# Editing a minibinder against an NAD-dependent protein deacetylase

The target is an NAD-dependent protein deacetylase, an enzyme that removes acetyl groups from lysines. The site spans several loops and neighboring helices, mixing exposed backbone, hydrophobic side chains and charged groups.

Target sequence: MSTTAVPPATEVCDFLAGRALVVLTGAGLSTDSGIPDYRGPGSPARTPMTYQEFVSGPAAQQRYWARSHLGWSRMRRAEPNTGHRALAALDPDLLITQNVDGLHEAAGTRRLVALHGRIADVVCLGCRRTTPRAALQERLEVLNPGWLDAHDAVASRPDGDVELEDTAGFVVPACAECGGVLKPDVVFFGENVPAPRVERCYAAVEALGADGALLVVGSSLTVMSGLRFVKRAARQGTPVVIVNRGTTRGDELASHRLEAGCSEFLAGLADIRVDLAG

Starting minibinder, 92 residues: MSDYLELDNGTWFDKEGLREAAEPILAQNSSVIAAILEELANVLDDPEDDDAEFDLENYAEALVYQLEEKGEENLTPEEREILDFARQISFI

Structure prediction before any mutation:
């Protein structure tokens, strides 16, 4: 019965109780699923491939797909953690994720925008057909026998990229329908998020008003693709709540800031909100 | 947003300046970097777009990545100036 002090996490959960929520997640949520945060402390310095590099020609595309072939075989083993499952149970008005790992989908989240797309999808730049990455992976295994075994020890990154310097000889197939260039259906640096995704996210944030909240979990908000929604919420007077280990670019805009583990916080919030709905 | 971008040292670029900077970079076989500069210049064509600031930062980040991947010691003076410019716009 001790209620003389409210722990900081309980205070934040009480603040969020009963409010309409839009939730924004980042790479910090998926580290418990074994997907490294390449922007985090101690990460190797290798830079991601930009859109302009990918479309520059076959050499860049070959490097990408050789690395992705190895990284995908490892990433597909990741499973949702307690945080992903808690967010599915919370069922916010919209879940916006910066992650491309598909783990919110796997956990059963219904109302989701994968802002940067999904590594599990492939798009043809010629005909715009989208196909499952699993189908492309089978083609890559046929065309590159032994590649996965030869490179089993290479490290992986959160976007499915790996630290592999020598990709000579890797065979990249063309689109089976039109012969066009295959690209992962993810947003590269130097590539814009498709306008319909941004518009849906802005609409959800705008609908929160002063009585809802934008909850940010596991994102440093370093890239503008997520920070833009925090700025919109703050500008319109919507409370912003940030739960993250380490500083974020949005900290000065937060009405509530909690230094905590993402999965533990989300599990506690889901317990409280499910009970209130009950 | 302005239709030009000013550096801390008082130097500035507008869309024509960025496109002009891209020409020697393309001639030096750095077509990826030149393509990103063109996209940056295109943002300044419509500086009143609600998303112009965000797009600007996205392309500046891409420039930083590409120029750092090339290696600072391998940059021409033009590429060095562009890297300094991009770093002032980019959060990274």
């Amino acid at each position: 019965m001790s209620t003389t002090a409210v722990p900081p996490a309980t205070e934040v959960c009480d603040f969020l109780a009963g409010r309409a929520l839009v939730v924004l997640t980042g790479a910090g949520l998926s580290t418990d699923s074994g997907i490294p945060d390449y922007r985090g402390p101690g990460s190797p310095a290798r830079t991601p491939m930009t859109y302009q590099e990918f479309v520059s020609g076959p050499a860049a595309q070959q490097r990408y797909w050789a690395r992705s072939h190895l990284g995908w075989s490892r990433m597909r083993r990741a499973e949702p953690n307690t945080g992903h499952r808690a967010l599915a149970a919370l069922d916010p008005d919209l879940l916006i994720t910066q992650n491309v790992d598909g783990l919110h989908e796997a956990a059963g989240t219904r109302r989701l925008v994968a802002l940067h797309g999904r590594i599990a999808d492939v798009v043809c730049l010629g005909c715009r057909r989208t196909t499952p990455r699993a189908a492309l992976q089978e083609r890559l295994e046929v065309l590159n026998p032994g590649w996965l075994d030869a490179h089993d020890a290479v490290a992986s990154r959160p976007d499915g990229d790996v630290e592999l310097e020598d990709t000579a000889g890797f065979v990249v197939p063309a689109c089976a329908e039109c012969g066009g260039v295959l690209k992962p259906d993810v947003v590269f640096f130097g590539e814009n998020v498709p306008a319909p995704r941004v518009e849906r996210c802005y609409a959800a944030v705008e609908a929160l008003g002063a009585d809802g909240a934008l909850l940010v979990v596991g994102s440093s908000l370093t890239v503008m693709s997520g920070l833009r929604f925090v700025k919109r919420a703050a500008r319109q007077g919507t409370p912003v709540v940030i739960v993250n280990r380490g500083t974020t670019r949005g900290d000065e805009l937060a009405s509530h800031r909690l230094e905590a583990g993402c999965s533990e916080f989300l599990a506690g919030l889901a317990d409280i909100r499910v009970d209130l709905a009950g | 947003m302005s239709d030009y971008l000013e550096l801390d040292n008082g130097t500035w670029f507008d869309k024509e300046g960025l496109r002009e900077a891209a020409e020697p970079i393309l001639a030096q076989n750095s077509s990826v970097i030149a393509a990103i500069l063109e996209e940056l210049a295109n943002v300044l064509d419509d500086p009143e777009d609600d998303d112009a600031e965000f797009d600007l930062e996205n392309y500046a980040e891409a420039l930083v990545y590409q120029l750092e991947e090339k290696g600072e010691e391998n940059l021409t003076p033009e590429e060095r100036e562009i890297l300094d410019f991009a770093r002032q716009i980019s959060f990274i």

All structures and binding outcomes here are computational estimates, and none has been measured. Each round edits the best design so far, called the reference, and is compared with it.

## Round 1: I36N and F54R

The binder's Ile36, in helix 2, rests against target Gln52, while Phe54, in helix 3, lies on target Met224 and Arg228. With both replaced, the design is predicted to bind far worse.

No reliable bound arrangement emerges, so there are no new contacts to read. Both edits remove hydrophobic packing, and an arginine may also be repelled by Arg228.

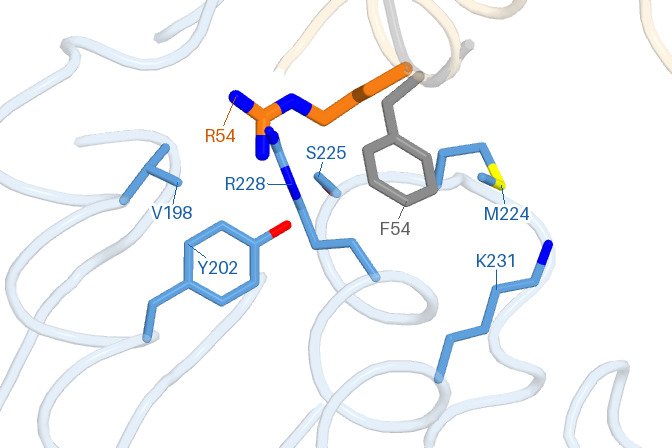
F54R laid onto the reference pose near target Met224 and Arg228, with the old side chain gray, the new one orange and target residues blue. Only one of the repeated predictions is pictured each time, with dashes for its possible hydrogen bonds; some don't hold up in repeat predictions, and the text doesn't count them.

## Round 2: E69K

Binder Glu69, in helix 3, hydrogen-bonds to target Thr47. Reversing its charge leaves predicted affinity about the same.

The lysine forms a salt bridge with target Glu53 instead, perhaps trading one polar contact for another of similar worth. The edit is not kept.

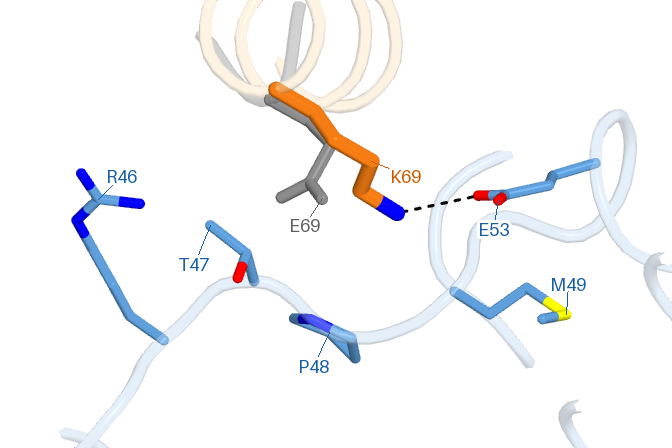
E69K beside target Thr47 and Glu53.

## Round 3: E69Q and F91Y

Glu69, the partner of target Thr47, changes along with Phe91, a binder loop residue lying against target Thr222 and Arg249. Predicted binding is essentially unchanged, and the reference stays.

Tyr91 keeps the same packing, as a similar ring might, while Gln69 only grazes target Glu53. The Thr47 hydrogen bond looks dispensable.

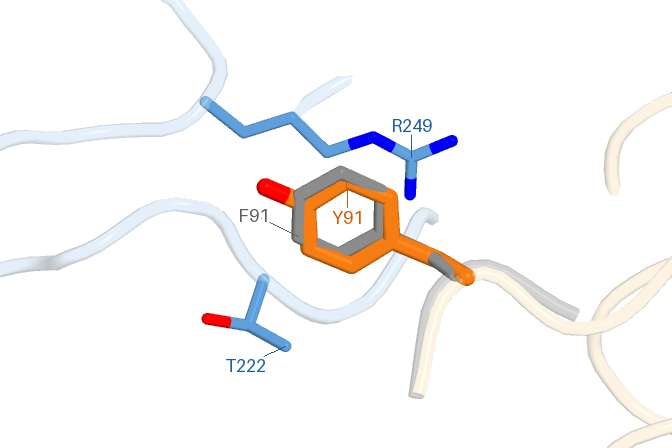
F91Y beside target Thr222 and Arg249.

## Round 4: E53D and E57R

In helix 3, the binder's own Glu53 brushes target Lys231, and Glu57 leans on target Met224 while forming a salt bridge with Arg249. This pair of edits is expected to hurt badly.

The variant cannot be placed confidently on the target. Putting a positive charge opposite Arg249 is a plausible cause, although E53D may contribute.

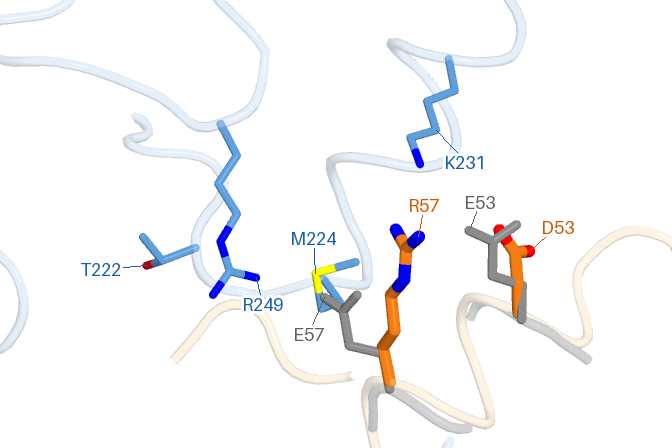
E57R and E53D with target Met224, Lys231 and Arg249.

## Round 5: D51E and N58S

Also in helix 3, Asp51 forms a salt bridge with target Arg228, and Asn58 hydrogen-bonds to target Asn192 and the backbone of Gly190 and Glu191. The variant is a much poorer predicted binder.

Glu51 preserves the salt bridge, but Ser58 hardly reaches Gly190. Serine is probably too short to make the amide's hydrogen bonds.

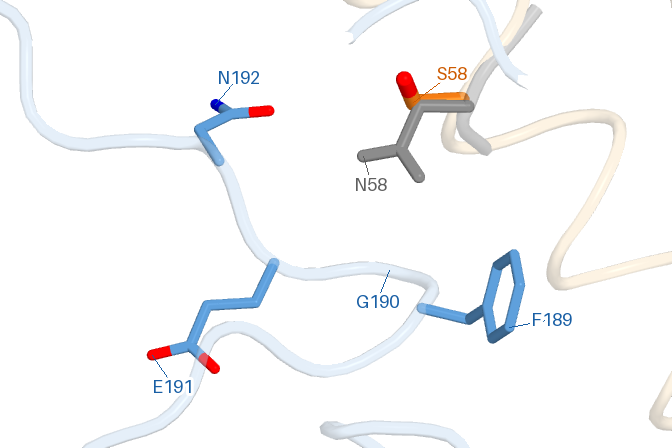
N58S beside target Gly190, Glu191 and Asn192.

## Round 6: E69A

This edit removes the binder carboxylate that bonds to target Thr47. It makes no appreciable difference to predicted affinity and is not carried forward.

Ala69 makes only glancing contact with Thr47, while binder Asp51 gains a hydrogen bond to target Tyr202. With lysine, glutamine and alanine all tolerated, position 69 seems to contribute little.

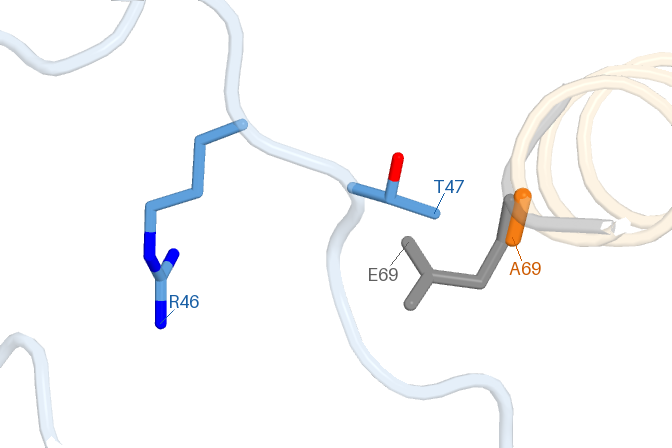
E69A near target Arg46 and Thr47.

## Round 7: A35R and Y65R

Ala35, in helix 2, skims target Gln52. Tyr65, in helix 3, nestles against target Thr47, Pro48 and Phe189 and hydrogen-bonds to Arg39. With arginine at both positions, predicted affinity decreases.

Arg35 remains at the fringe. Arg65 still meets Thr47 and Phe189, but loses Pro48 and brings its charge close to Arg39. Repulsion and reduced packing could both matter.

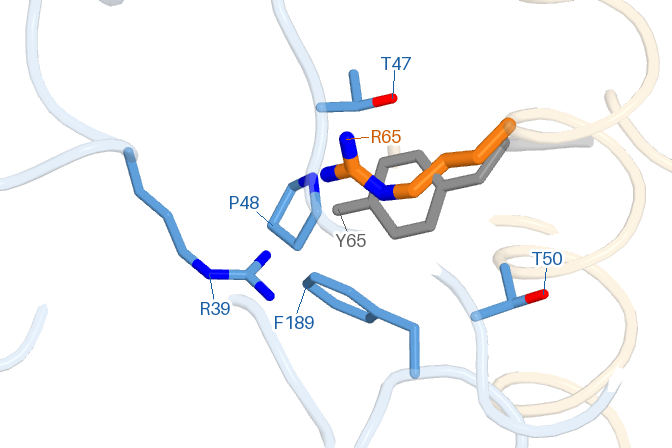
Y65R among target Arg39, Thr47, Pro48 and Phe189.

## Round 8: E61D

Glu61, in helix 3, only lightly touches target Phe189, Thr222 and Val223. Shortening it gives a better predicted binder, which becomes the reference.

Asp61 settles against Phe189. Since the charge is unchanged, the benefit may come from a shorter, less flexible side chain fitting this spot more neatly.

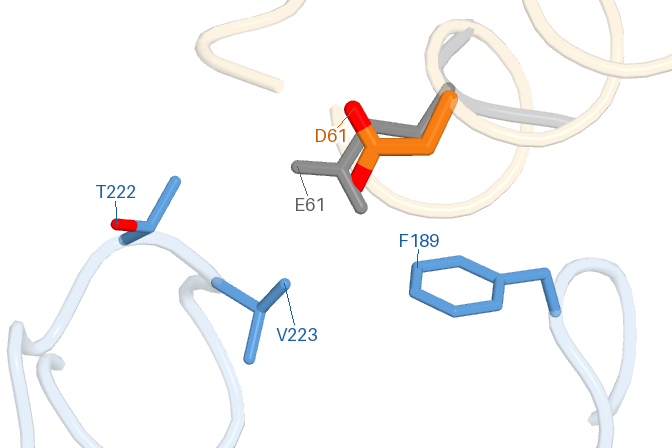
E61D with target Phe189, Thr222 and Val223.

## Round 9: N58Q

In the new reference, Asn58 sits against target Gly190 and bonds to the backbone there and at Glu191. Lengthening it is expected to hurt.

Gln58 retains those bonds and adds one to target Asn192. However, binder Glu53 loses its contacts with target Met224 and Lys231, and binder Ala62 leaves target Thr50. The longer amide may nudge the helix out of place.

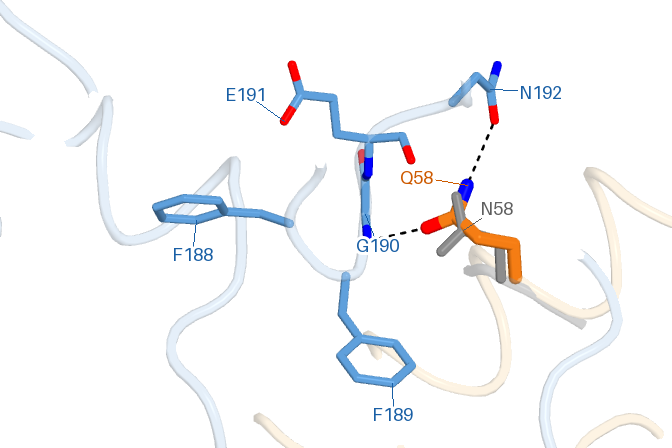
N58Q along the target loop from Phe188 to Asn192.

## Round 10: N58F and Y65F

Phenylalanine replaces both Asn58, which bonds to the target backbone, and Tyr65, which covers target Thr47, Pro48 and Phe189. Predicted affinity decreases sharply.

The modelled complex is too uncertain to interpret. A bulky ring at position 58 cannot make the amide's hydrogen bonds, a likely problem, though neither edit is tested alone.

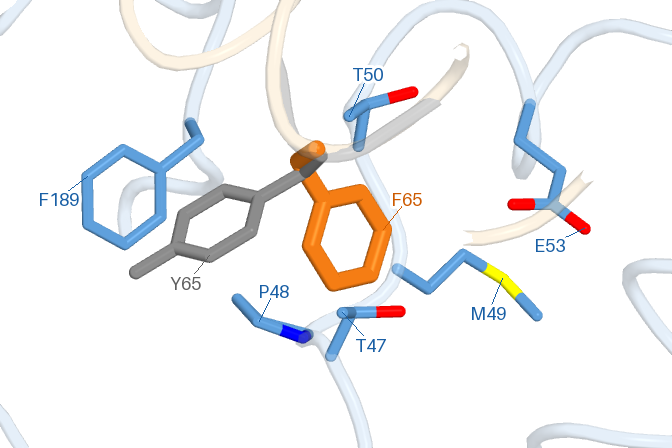
Y65F laid onto the reference pose near target Thr47, Pro48 and Phe189.

## Round 11: E57I and Y65F

Glu57 contacts target Met224 and pairs with Arg249, while Tyr65 lies on target Thr47, Pro48 and Phe189. The edited design is predicted to bind worse.

Phe65 keeps the ring's contacts and Ile57 still meets Met224, but the salt bridge disappears and binder Asp61 slips off Phe189. As in round 4, losing the acid opposite Arg249 may be costly, although Y65F could share the blame.

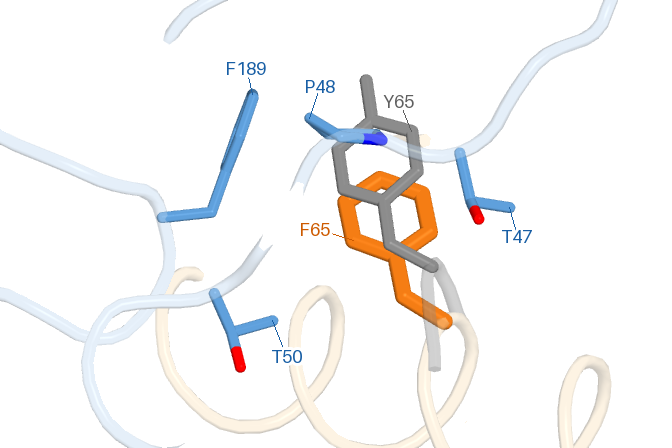
Y65F with target Thr47, Pro48, Thr50 and Phe189.

## Round 12: F54K and Y65H

Phe54 presses against target Met224, Ser225 and Arg228, and Tyr65 against target Thr47, Pro48 and Phe189. Replacing both yields a far poorer predicted binder.

Lys54 retains Met224 and bonds to target Asn192, but sits near the positive Arg228, and binder Tyr59 loses its own bond to Asn192. His65 bonds to Thr47 but gives up Pro48 and Phe189. New hydrogen bonds apparently cannot offset the lost packing and the charge clash.

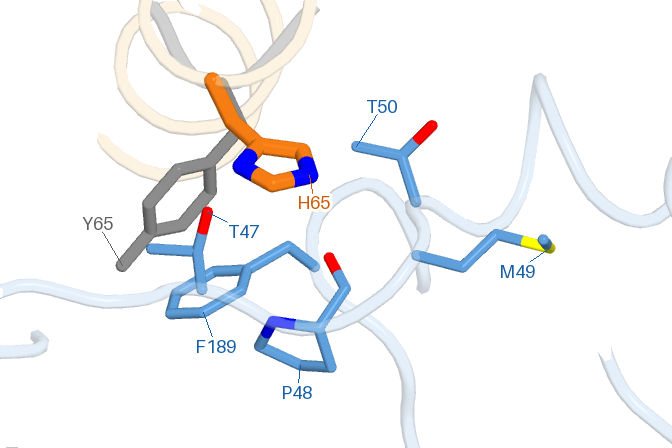
Y65H near target Thr47, Pro48 and Phe189.

## Round 13: Y65I and F91T

Smaller, branched side chains replace Tyr65, on target Thr47, Pro48 and Phe189, and Phe91, on target Arg249. Predicted affinity increases, and both edits join E61D in the reference.

Ile65 fits against target Pro48, Thr50 and Phe189, while Thr91 makes only faint contact. Elsewhere, binder Asp50 gains a salt bridge to target Arg232, Phe54 reaches target Leu227, and Ile92 meets Phe189. Less bulk may let the binder seat better, but neither edit can be credited alone.

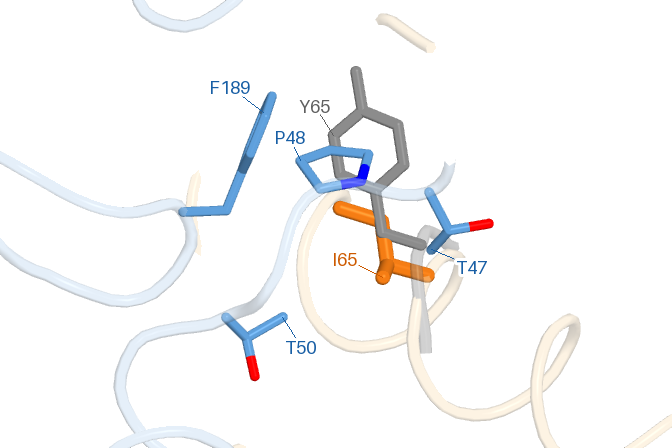
Y65I among target Thr47, Pro48, Thr50 and Phe189.

## Round 14: N58S and Q66E

Asn58 bonds to the backbone of target Gly190 and Glu191. Gln66, farther along helix 3, hydrogen-bonds to target Thr50 and Glu53. The variant is predicted to bind much worse.

Ser58 again falls short of the backbone bonds. Glu66 holds on to Thr50 but places a negative charge beside target Glu53, so either edit could be responsible.

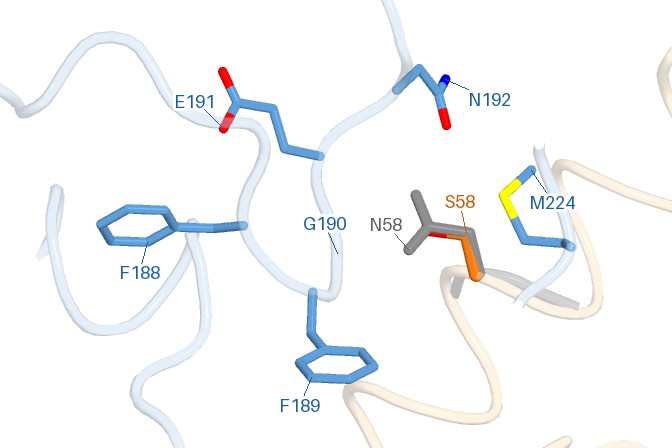
N58S near target Gly190, Glu191 and Met224.

## Round 15: L44F and Q66E

Leu44, in helix 2, has no consistent contact with the target, while Gln66 bonds to target Thr50 and Glu53. Predicted affinity holds roughly level, so the reference stands.

Phe44 stays out of the interface, and Glu66 keeps its Thr50 bond despite the neighboring acid. That tolerance suggests N58S caused most of the loss in round 14.

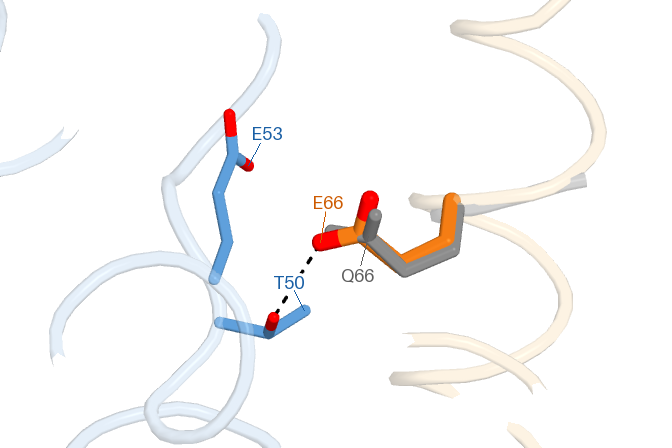
Q66E beside target Thr50 and Glu53.

## The resulting design

The best design comes from round 13 and carries E61D, Y65I and F91T. It is predicted to bind far better than the start, with a confidently modelled interface.

Final sequence: MSDYLELDNGTWFDKEGLREAAEPILAQNSSVIAAILEELANVLDDPEDDDAEFDLENYADALVIQLEEKGEENLTPEEREILDFARQISTI

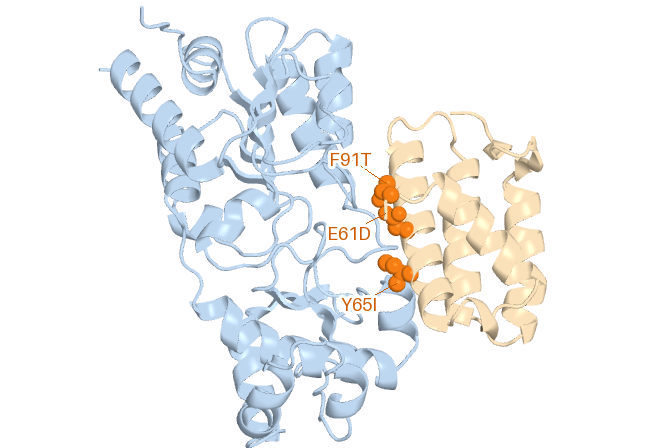
The final complex, with the target pale blue, the binder pale orange and the side chains changed by E61D, Y65I and F91T as orange spheres.

## What this target wants

The predictions favor an interface carried by binder helix 3. Asparagine at position 58 appears to have the right length and chemistry for the backbone of target Gly190 and Glu191. Every variant with serine, glutamine or phenylalanine there is a poorer predicted binder.

They also favor hydrophobic packing, with binder Phe54 against target Leu227 and Arg228, and Ile65 against target Pro48 and Phe189, accompanied by a small Thr91. At position 61, aspartate is preferred to glutamate. Acids at binder positions 50, 51, 53 and 57 complement target Arg232, Arg228, Lys231 and Arg249, respectively.

Binder position 69 is permissive, and position 66 appears to accept glutamate as well as glutamine. Positive charges at 54, 57 and 65, which all face target arginines, look best avoided, though that evidence comes from paired edits.